Side-chain edits in a nanobody against a Tilletia barrel protein

A phenylalanine on a helix offers its aromatic ring to an approaching binder, with a proline one turn away and charged and polar side chains around them. This site belongs to our target, a stress-response A/B barrel domain-containing protein from Tilletia, and the binder is a nanobody. Every complex described here is modeled, and every outcome is a prediction drawn from those models, not a measurement.

Target sequence: MSTSEVIHCVYLKYNSDVSAEQQADVFRQFYELKDACKSSSGEPYIAKIQCGSENTSTEGAGKGFDHAFVVTFSSAEDVKYYVDEDPKHDEFKKFVKPLLADAFIFDFKPTTPDSTSPSA

Starting nanobody: QVQLVESGGALVQPGGSLRLSCAASGFTSSTGVMSWYRQAPGKEREWVAAIVTAKNGKSYEDSVKGRFTISRDDARNTVYLQMNSLKPEDTAVYYCARIDIVDSKLYTYWGQGTQVTVSS

A model of the two together, with the target as the first chain:
């Protein structure tokens, strides 16, 4: 029931002059972080990365975002290291930042909204 | 073999202007991202501006927007940083950096830095 898992959601919108090849490069490099990112002890620590390069929603509410990434971490400590310390992630951020018109990031711990407990 | 050489750093009065140059040699990729970073005494190196080497995409750190302009001259393989309305807090060693994808991996290259001092 309880989990320390953190879900890190990242949506990228590229500048209009970023080519399809450059977008594909960013997409691939983001995915490769699962293997490239290592903890201070040299071990992989990212549990999962799921990637999408096409918004398949038909609701018209995608706001022009081009790519979506859902990264699963086993702990908040791993997220903090990823954001603040990891040299491979830092290199990736430096690569991608100039290519972006916008980014949307939302992190959460998976929860079930509290329903009224049965009175029993 | 690959090399980035910065030049143009100087002592300048507040409100003044300065243009930095970063000459690149030995690079075979046209898909790289060229960036300027700066490091003030006692502070960590911080990103300032970037340009995509094959495109005209540009991005800037908030505190320099409207004052600094990044540009490039493809014929000279050189990237420029035009700095206007300079302030004492712009005092730093300015570094040129390039991030390329080679064989599906990111590689970062740094120049040696050039000193900019804004003082009356």
């Amino acid at each position: 029931m309880s989990t320390s898992e953190v879900i890190h959601c990242v949506y990228l919108k590229y500048n209009s002059d970023v080519s399809a090849e450059q977008q594909a490069d960013v997409f691939r490099q983001f995915y490769e972080l699962k293997d490239a990112c290592k903890s201070s002890s040299g071990e992989p620590y990212i549990a999962k990365i799921q990637c999408g390069s096409e918004n398949t929603s038909t609701e018209g509410a995608g706001k022009g975002f081009d790519h979506a990434f859902v990264v699963t971490f086993s702990s908040a400590e791993d997220v903090k290291y990823y954001v603040d310390e990891d040299p491979k992630h830092d290199e990736f951020k430096k690569f991608v930042k100039p290519l972006l018109a916008d980014a949307f990031i939302f992190d959460f711990k998976p929860t079930t909204p509290d329903s009224t407990s049965p009175s029993a | 073999q690959v090399q980035l050489v910065e030049s143009g750093g100087a002592l300048v009065q507040p409100g003044g202007s300065l243009r930095l140059s970063c000459a690149a040699s030995g690079f075979t990729s046209s898909t790289g991202v060229m960036s300027w970073y700066r490091q003030a005494p006692g502070k960590e190196r911080e990103w300032v501006a970037a340009i995509v080497t094959a495109k005209n995409g540009k991005s800037y750190e908030d505190s320099v927007k409207g004052r600094f302009t990044i540009s490039r001259d493809d014929a000279r393989n050189t990237v420029y940083l035009q700095m206007n309305s300079l302030k004492p807090e712009d005092t730093a060693v300015y570094y040129c950096a390039r991030i390329d994808i080679v064989d599906s991996k990111l590689y970062t290259y740094w120049g040696q830095g050039t000193q900019v001092t804004v003082s009356s």

Numbering runs sequentially along each chain, not by an antibody scheme. In the starting design, the nanobody's third binding loop, CDR3, gathers Ile99, Ile101 and Leu106 around target Phe95, while its Ser104 and Thr108 hydrogen-bond to target Gln29 and Glu91, respectively. Val33 in CDR1 lies against target Phe95 and Pro98, and CDR2 reaches target Pro98 and Asp17. Framework residues Tyr37 and Trp47 meet target Lys94 and Lys97. Each variant is built on and compared with the incumbent, the best design so far.

What happens if we make Ile101Lys/Leu106Val in CDR3? Predicted binding is much weaker. Ile101 normally rests against target Asp25 and Phe95, and Leu106 sits among target Gln29, Glu91, Phe92 and Phe95, but the variant has no reliable placement. Although lysine could pair with the aspartate, adding a charge while shortening the leucine probably strips nonpolar cover from the target's rings.

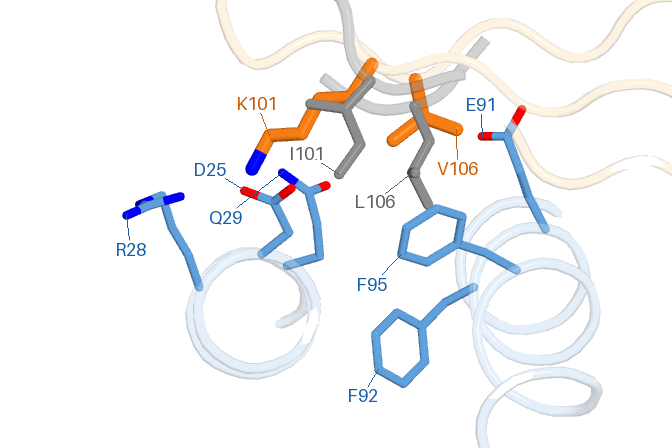
Ile101Lys/Leu106Val is laid onto the earlier pose near target Asp25, Phe92 and Phe95, with old side chains gray, new ones orange and target residues blue. Dashes in these pictures mark polar contacts in a single prediction; the discussion ignores those that don't recur across predictions.

How does Leu106Ile fare on its own? It ranks far worse, and no dependable pose replaces the leucine's contacts. The two side chains have the same atoms, but isoleucine branches closer to the backbone, so the space beside target Phe92 and Phe95 appears to select for shape as well as hydrophobicity.

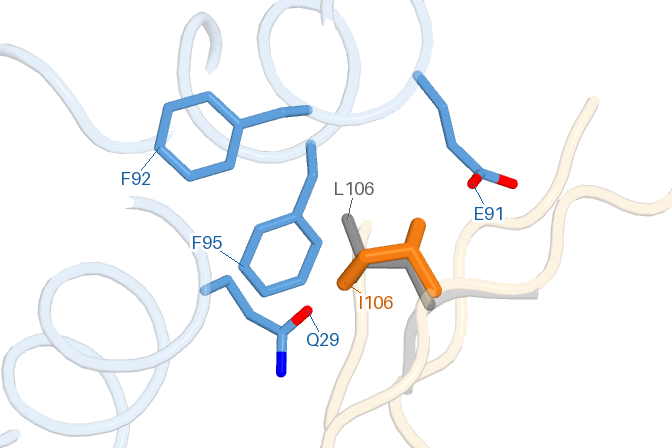
Leu106Ile is overlaid on the earlier pose among target Gln29, Glu91, Phe92 and Phe95.

And with a CDR1 edit alongside, as Thr31Asn/Leu106Ile? The pair is predicted to be very damaging. Thr31 has no lasting contact with the target, and the model cannot say where the asparagine would lie. The isoleucine could account for the whole loss, so we learn little about position 31.

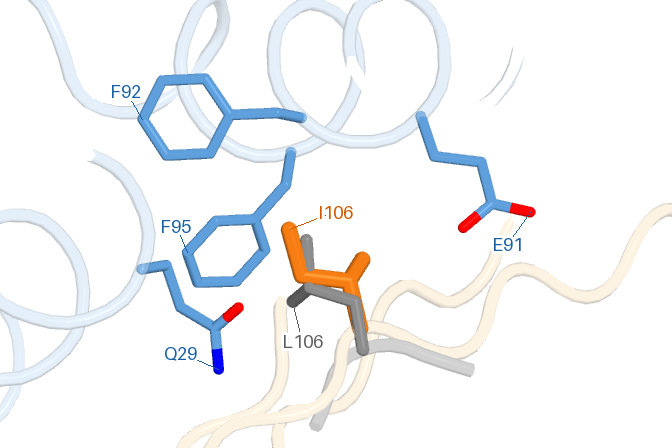
Leu106Ile is shown with target Gln29, Glu91, Phe92 and Phe95.

What should we expect from Ser35Asp/Tyr107Phe, in CDR1 and CDR3? By the model, this variant is far less likely to bind. Ser35 only grazes target Pro98, as Tyr107 does target Glu91, yet the edited nanobody finds no convincing pose. Such light contacts do not explain the loss, though an aspartate shielded from water could be costly.

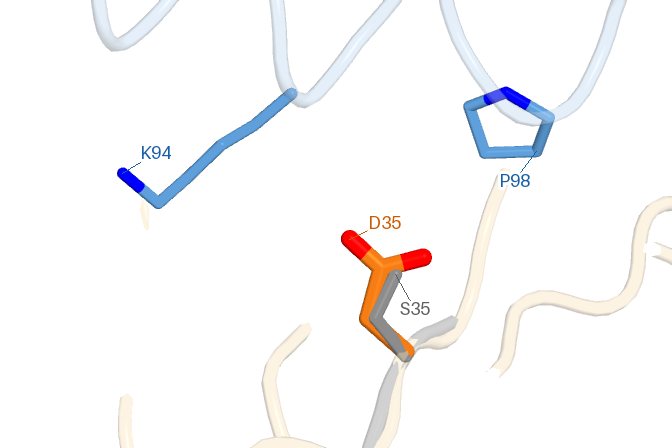
Ser35Asp is placed on the earlier pose beside target Lys94 and Pro98.

Where does Ile101His/Leu106Met rank? Far below the incumbent, which is still the starting design. Two branched hydrocarbon side chains on target Phe95 give way to a polar ring and a flexible, unbranched chain, and the pose becomes uncertain. Either edit could loosen the fit around the phenylalanine.

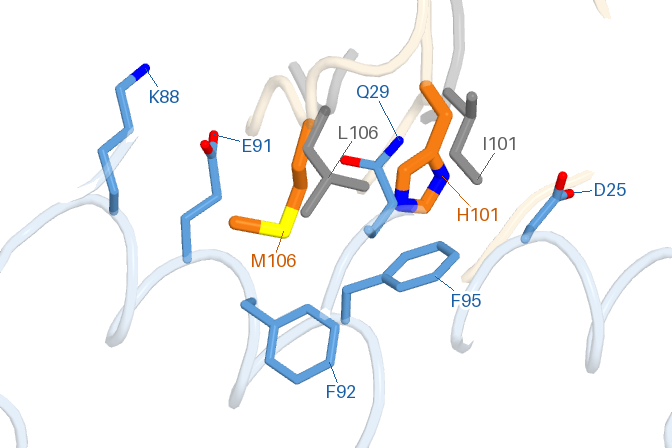
Ile101His/Leu106Met is laid onto the earlier pose near target Asp25, Gln29, Phe92 and Phe95.

What about Lys55Gly/Ile101Tyr, in CDR2 and CDR3? Predicted binding is stronger, and this variant becomes the incumbent. Tyr101 keeps the contacts with target Asp25 and Phe95 and adds Gln29, a mixed surface that may suit a ring with a polar tip. Lys55 only brushes target Asp17, Ser19 and Gln22, and glycine brushes Asp17 alone.

Next door, the backbone of binder Asn56 gains a hydrogen bond to target Asp17, perhaps because glycine lets the loop turn more freely. Binder Trp47 and Val52 gain contact with target Lys94 and Pro98, respectively, while Ser104 loses its bond to target Gln29. Neither edit can take the credit alone.

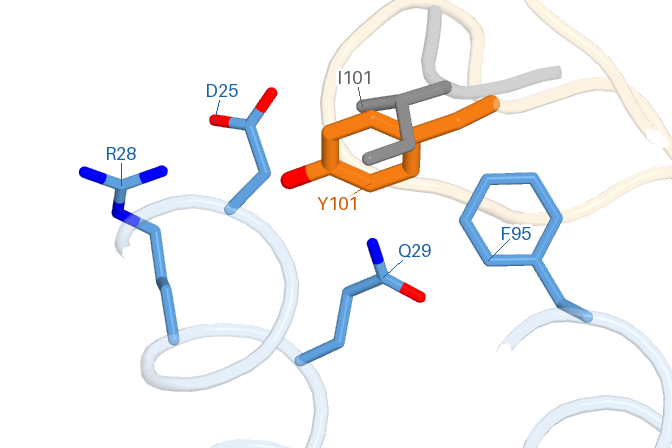
Ile101Tyr appears with target Asp25, Arg28, Gln29 and Phe95.

Does Ser59Leu/Thr108Tyr help or hurt? It is expected to hurt badly. Ser59 in CDR2 lies against target Lys97 and Pro98, and Thr108 holds target Glu91 through both backbone and side chain. The variant cannot be placed with confidence. Tyrosine carries its hydroxyl much farther out than threonine and may miss the glutamate, though the leucine could also contribute.

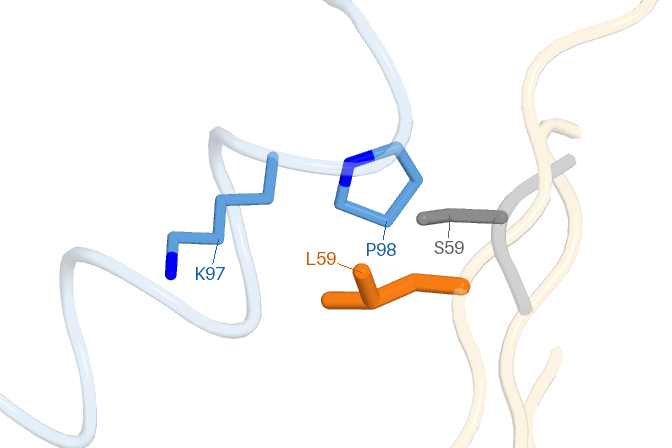
Ser59Leu is shown beside target Lys97 and Pro98.

How does the model judge Val52Ile/Tyr101Glu? It ranks the variant far worse and settles on no clear complex. In the incumbent, Val52 of CDR2 nestles against target Pro98 and Leu99, where isoleucine may be too bulky. Glutamate at 101 would also bring a negative charge up to target Asp25 and the nonpolar face of Phe95.

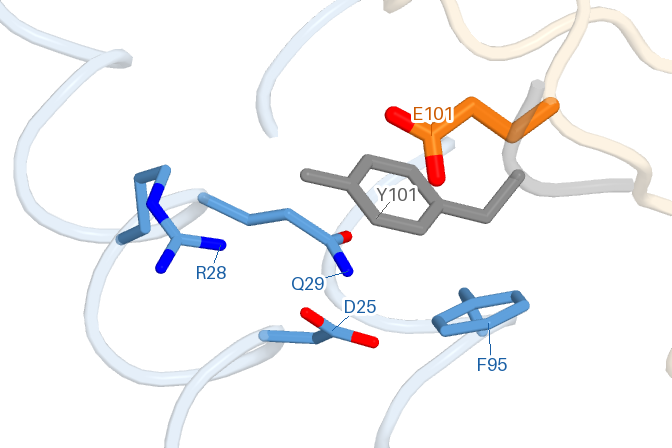
Tyr101Glu is overlaid on the earlier pose near target Asp25, Arg28, Gln29 and Phe95.

What does Val52Thr do by itself? Predicted binding is far weaker, with no trustworthy pose. Threonine has nearly valine's shape but swaps a methyl group for a hydroxyl. The side chains of target Pro98 and Leu99 offer that hydroxyl no partner, which suggests that this contact needs to be nonpolar.

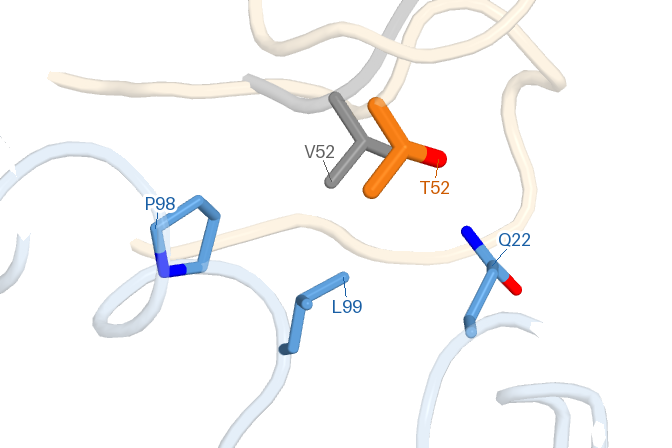
Val52Thr is drawn with target Gln22, Pro98 and Leu99.

What follows from Gly55Val/Ile99Leu? These edits are predicted to be severely damaging. Gly55 hardly meets target Asp17, whereas Ile99 presses on target Lys94 and Phe95, and neither replacement can be located reliably. Valine may stiffen CDR2, or leucine's shifted branch may fit the helix poorly.

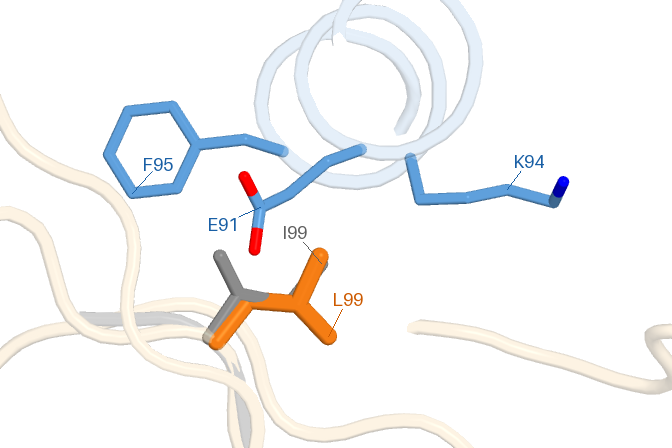
Ile99Leu is laid onto the earlier pose beside target Glu91, Lys94 and Phe95.

Which way does Tyr107His, in CDR3, move the ranking? The edit is predicted to be advantageous, and it joins Gly55 and Tyr101 in the incumbent. Both rings merely skim target Glu91, so direct contact explains little. However, the backbone of binder Ser104 regains its hydrogen bond to target Gln29, hinting that the smaller ring changes how the loop sits.

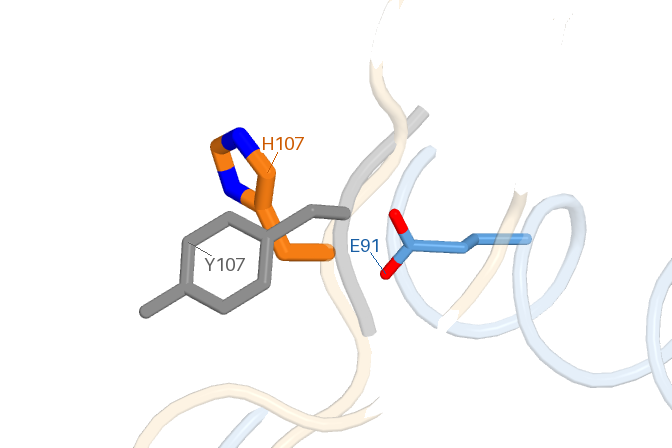
Tyr107His is shown next to target Glu91.

What would you predict for Val33Ile/Ser104Phe? It ranks far worse. Ile33 still meets target Phe95 and Pro98. Phe104 leans on target Arg28, but the serine's backbone hydrogen bonds to Arg28 and Gln29 are gone, and binder Ala50 leaves target Pro98. The added bulk may shift the loops enough to trade well-aimed bonds for a less useful contact.

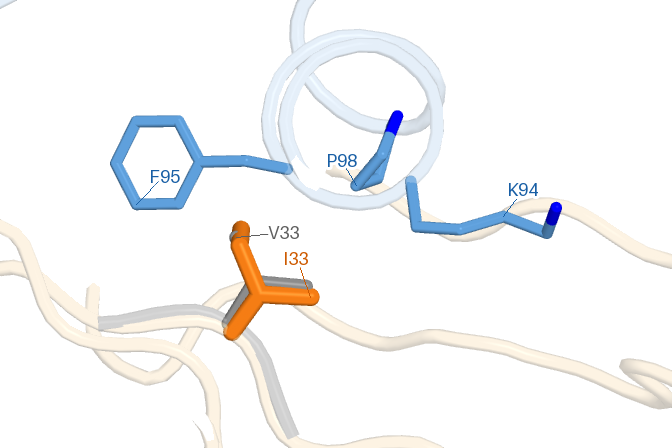
Val33Ile appears with target Lys94, Phe95 and Pro98.

And His107Asn? This variant is less likely to bind, by the model, so histidine stays. Asparagine touches target Glu91 just as lightly, but the bond from binder Ser104 to target Gln29 disappears again. That bond tracks the outcome of both single edits at 107, supporting an indirect effect on the loop, although Lys55Gly/Ile101Tyr shows that its loss can be outweighed.

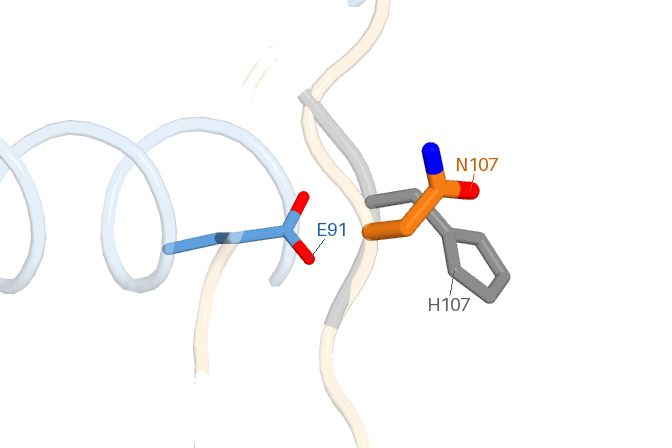
His107Asn is shown next to target Glu91.

What is the effect of Leu106Lys? It is expected to hurt greatly, and the model gives no secure pose. Lysine might reach target Glu91, but it would put a charge where leucine covers target Phe92 and Phe95, with the like-charged Lys88 nearby. As with Leu106Ile, leucine's particular nonpolar shape seems to matter.

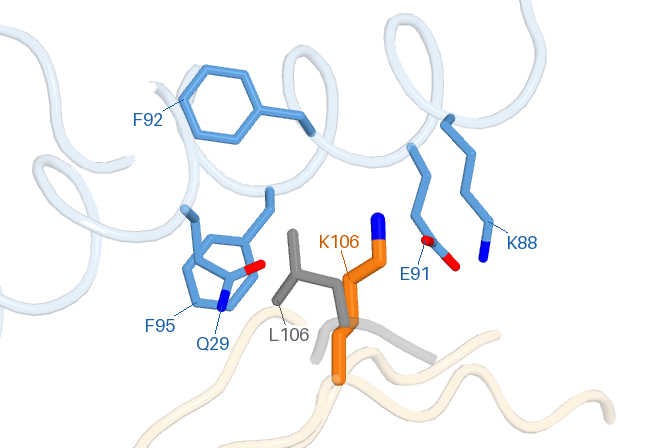
Leu106Lys is placed on the earlier pose among target Lys88, Glu91, Phe92 and Phe95.

How does Ser59Tyr/Tyr101Ile compare? It ranks better and becomes the incumbent. Where serine touches target Lys97 and Pro98, Tyr59 rests on Lys97 alone, plausibly laying its ring along the lysine's hydrocarbon stem. The restored Ile101 meets target Asp25, Gln29 and Phe95 as the tyrosine does, so those contacts need no ring.

Elsewhere, the backbones of binder Ala54 and Leu106 gain hydrogen bonds to target Gln22 and Gln29, respectively. Binder Tyr37 picks up target Lys94, while Ala50 loses target Pro98. With changes so widespread, we cannot assign the gain to either edit.

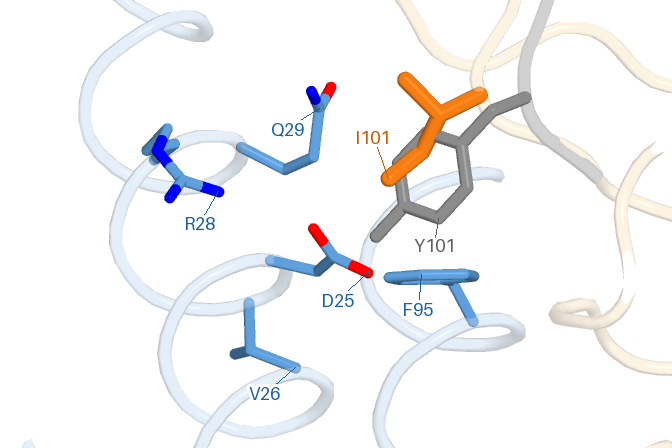
Tyr101Ile is drawn with target Asp25, Gln29 and Phe95.

What comes of Val52Leu/Thr108Tyr? Predicted binding is much weaker, and the complex is left undefined. Leucine may crowd target Pro98 and Leu99 where valine fits, and tyrosine may forfeit threonine's hold on target Glu91. Both variants carrying Thr108Tyr fare badly, but neither isolates it.

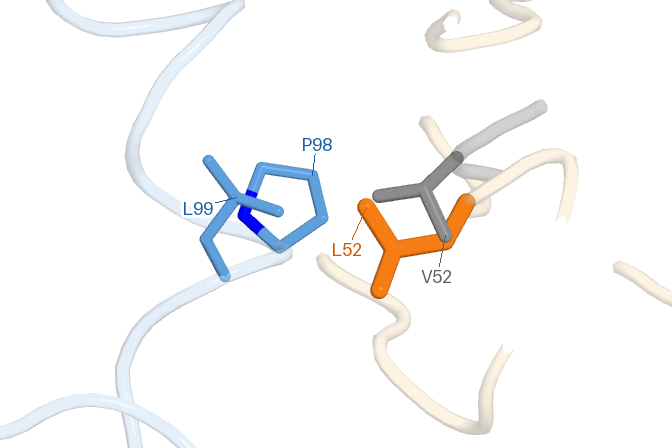
Val52Leu is shown beside target Pro98 and Leu99.

The best design overall is therefore the incumbent produced by Ser59Tyr/Tyr101Ile. It differs from the start by Lys55Gly/Ser59Tyr/Tyr107His, ranks far better, and has a confidently predicted interface.

Final nanobody: QVQLVESGGALVQPGGSLRLSCAASGFTSSTGVMSWYRQAPGKEREWVAAIVTAGNGKYYEDSVKGRFTISRDDARNTVYLQMNSLKPEDTAVYYCARIDIVDSKLHTYWGQGTQVTVSS

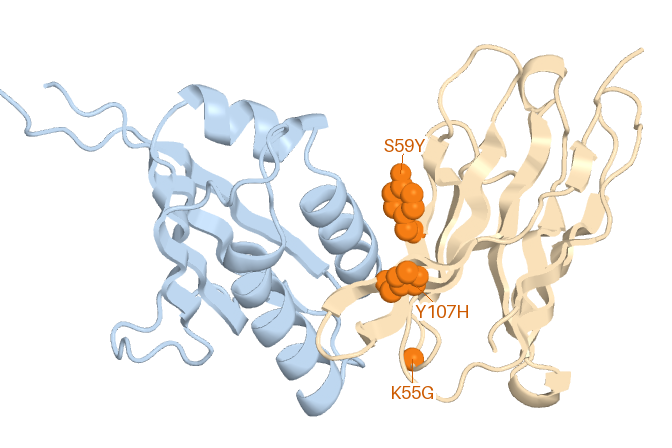
The whole final complex shows the target in pale blue and the binder in pale orange, with side chains that differ from the start as orange spheres.

So what does this target want from a binder? The predictions favor closely fitted nonpolar side chains around target Phe95, supplied by Val33, Ile99, Ile101 and Leu106, with Val52 against target Pro98 and Leu99. Single edits make the case most directly for leucine at 106 and valine at 52, while 101 accommodates isoleucine or tyrosine. Around this core, the favored design bonds Thr108 to target Glu91, the CDR3 backbone to target Gln29, and CDR2 to target Asp17 and Gln22. It also sets aromatic Tyr37, Trp47 and Tyr59 against the target's Lys94 and Lys97. Histidine is preferred at binder position 107, whereas Gly55 and Tyr59 have support only from paired edits.

The predictions argue against charge or added polarity at the core contacts, against altered branching at 106 and, less certainly, against extra bulk at binder positions 33, 52, 104 and 108.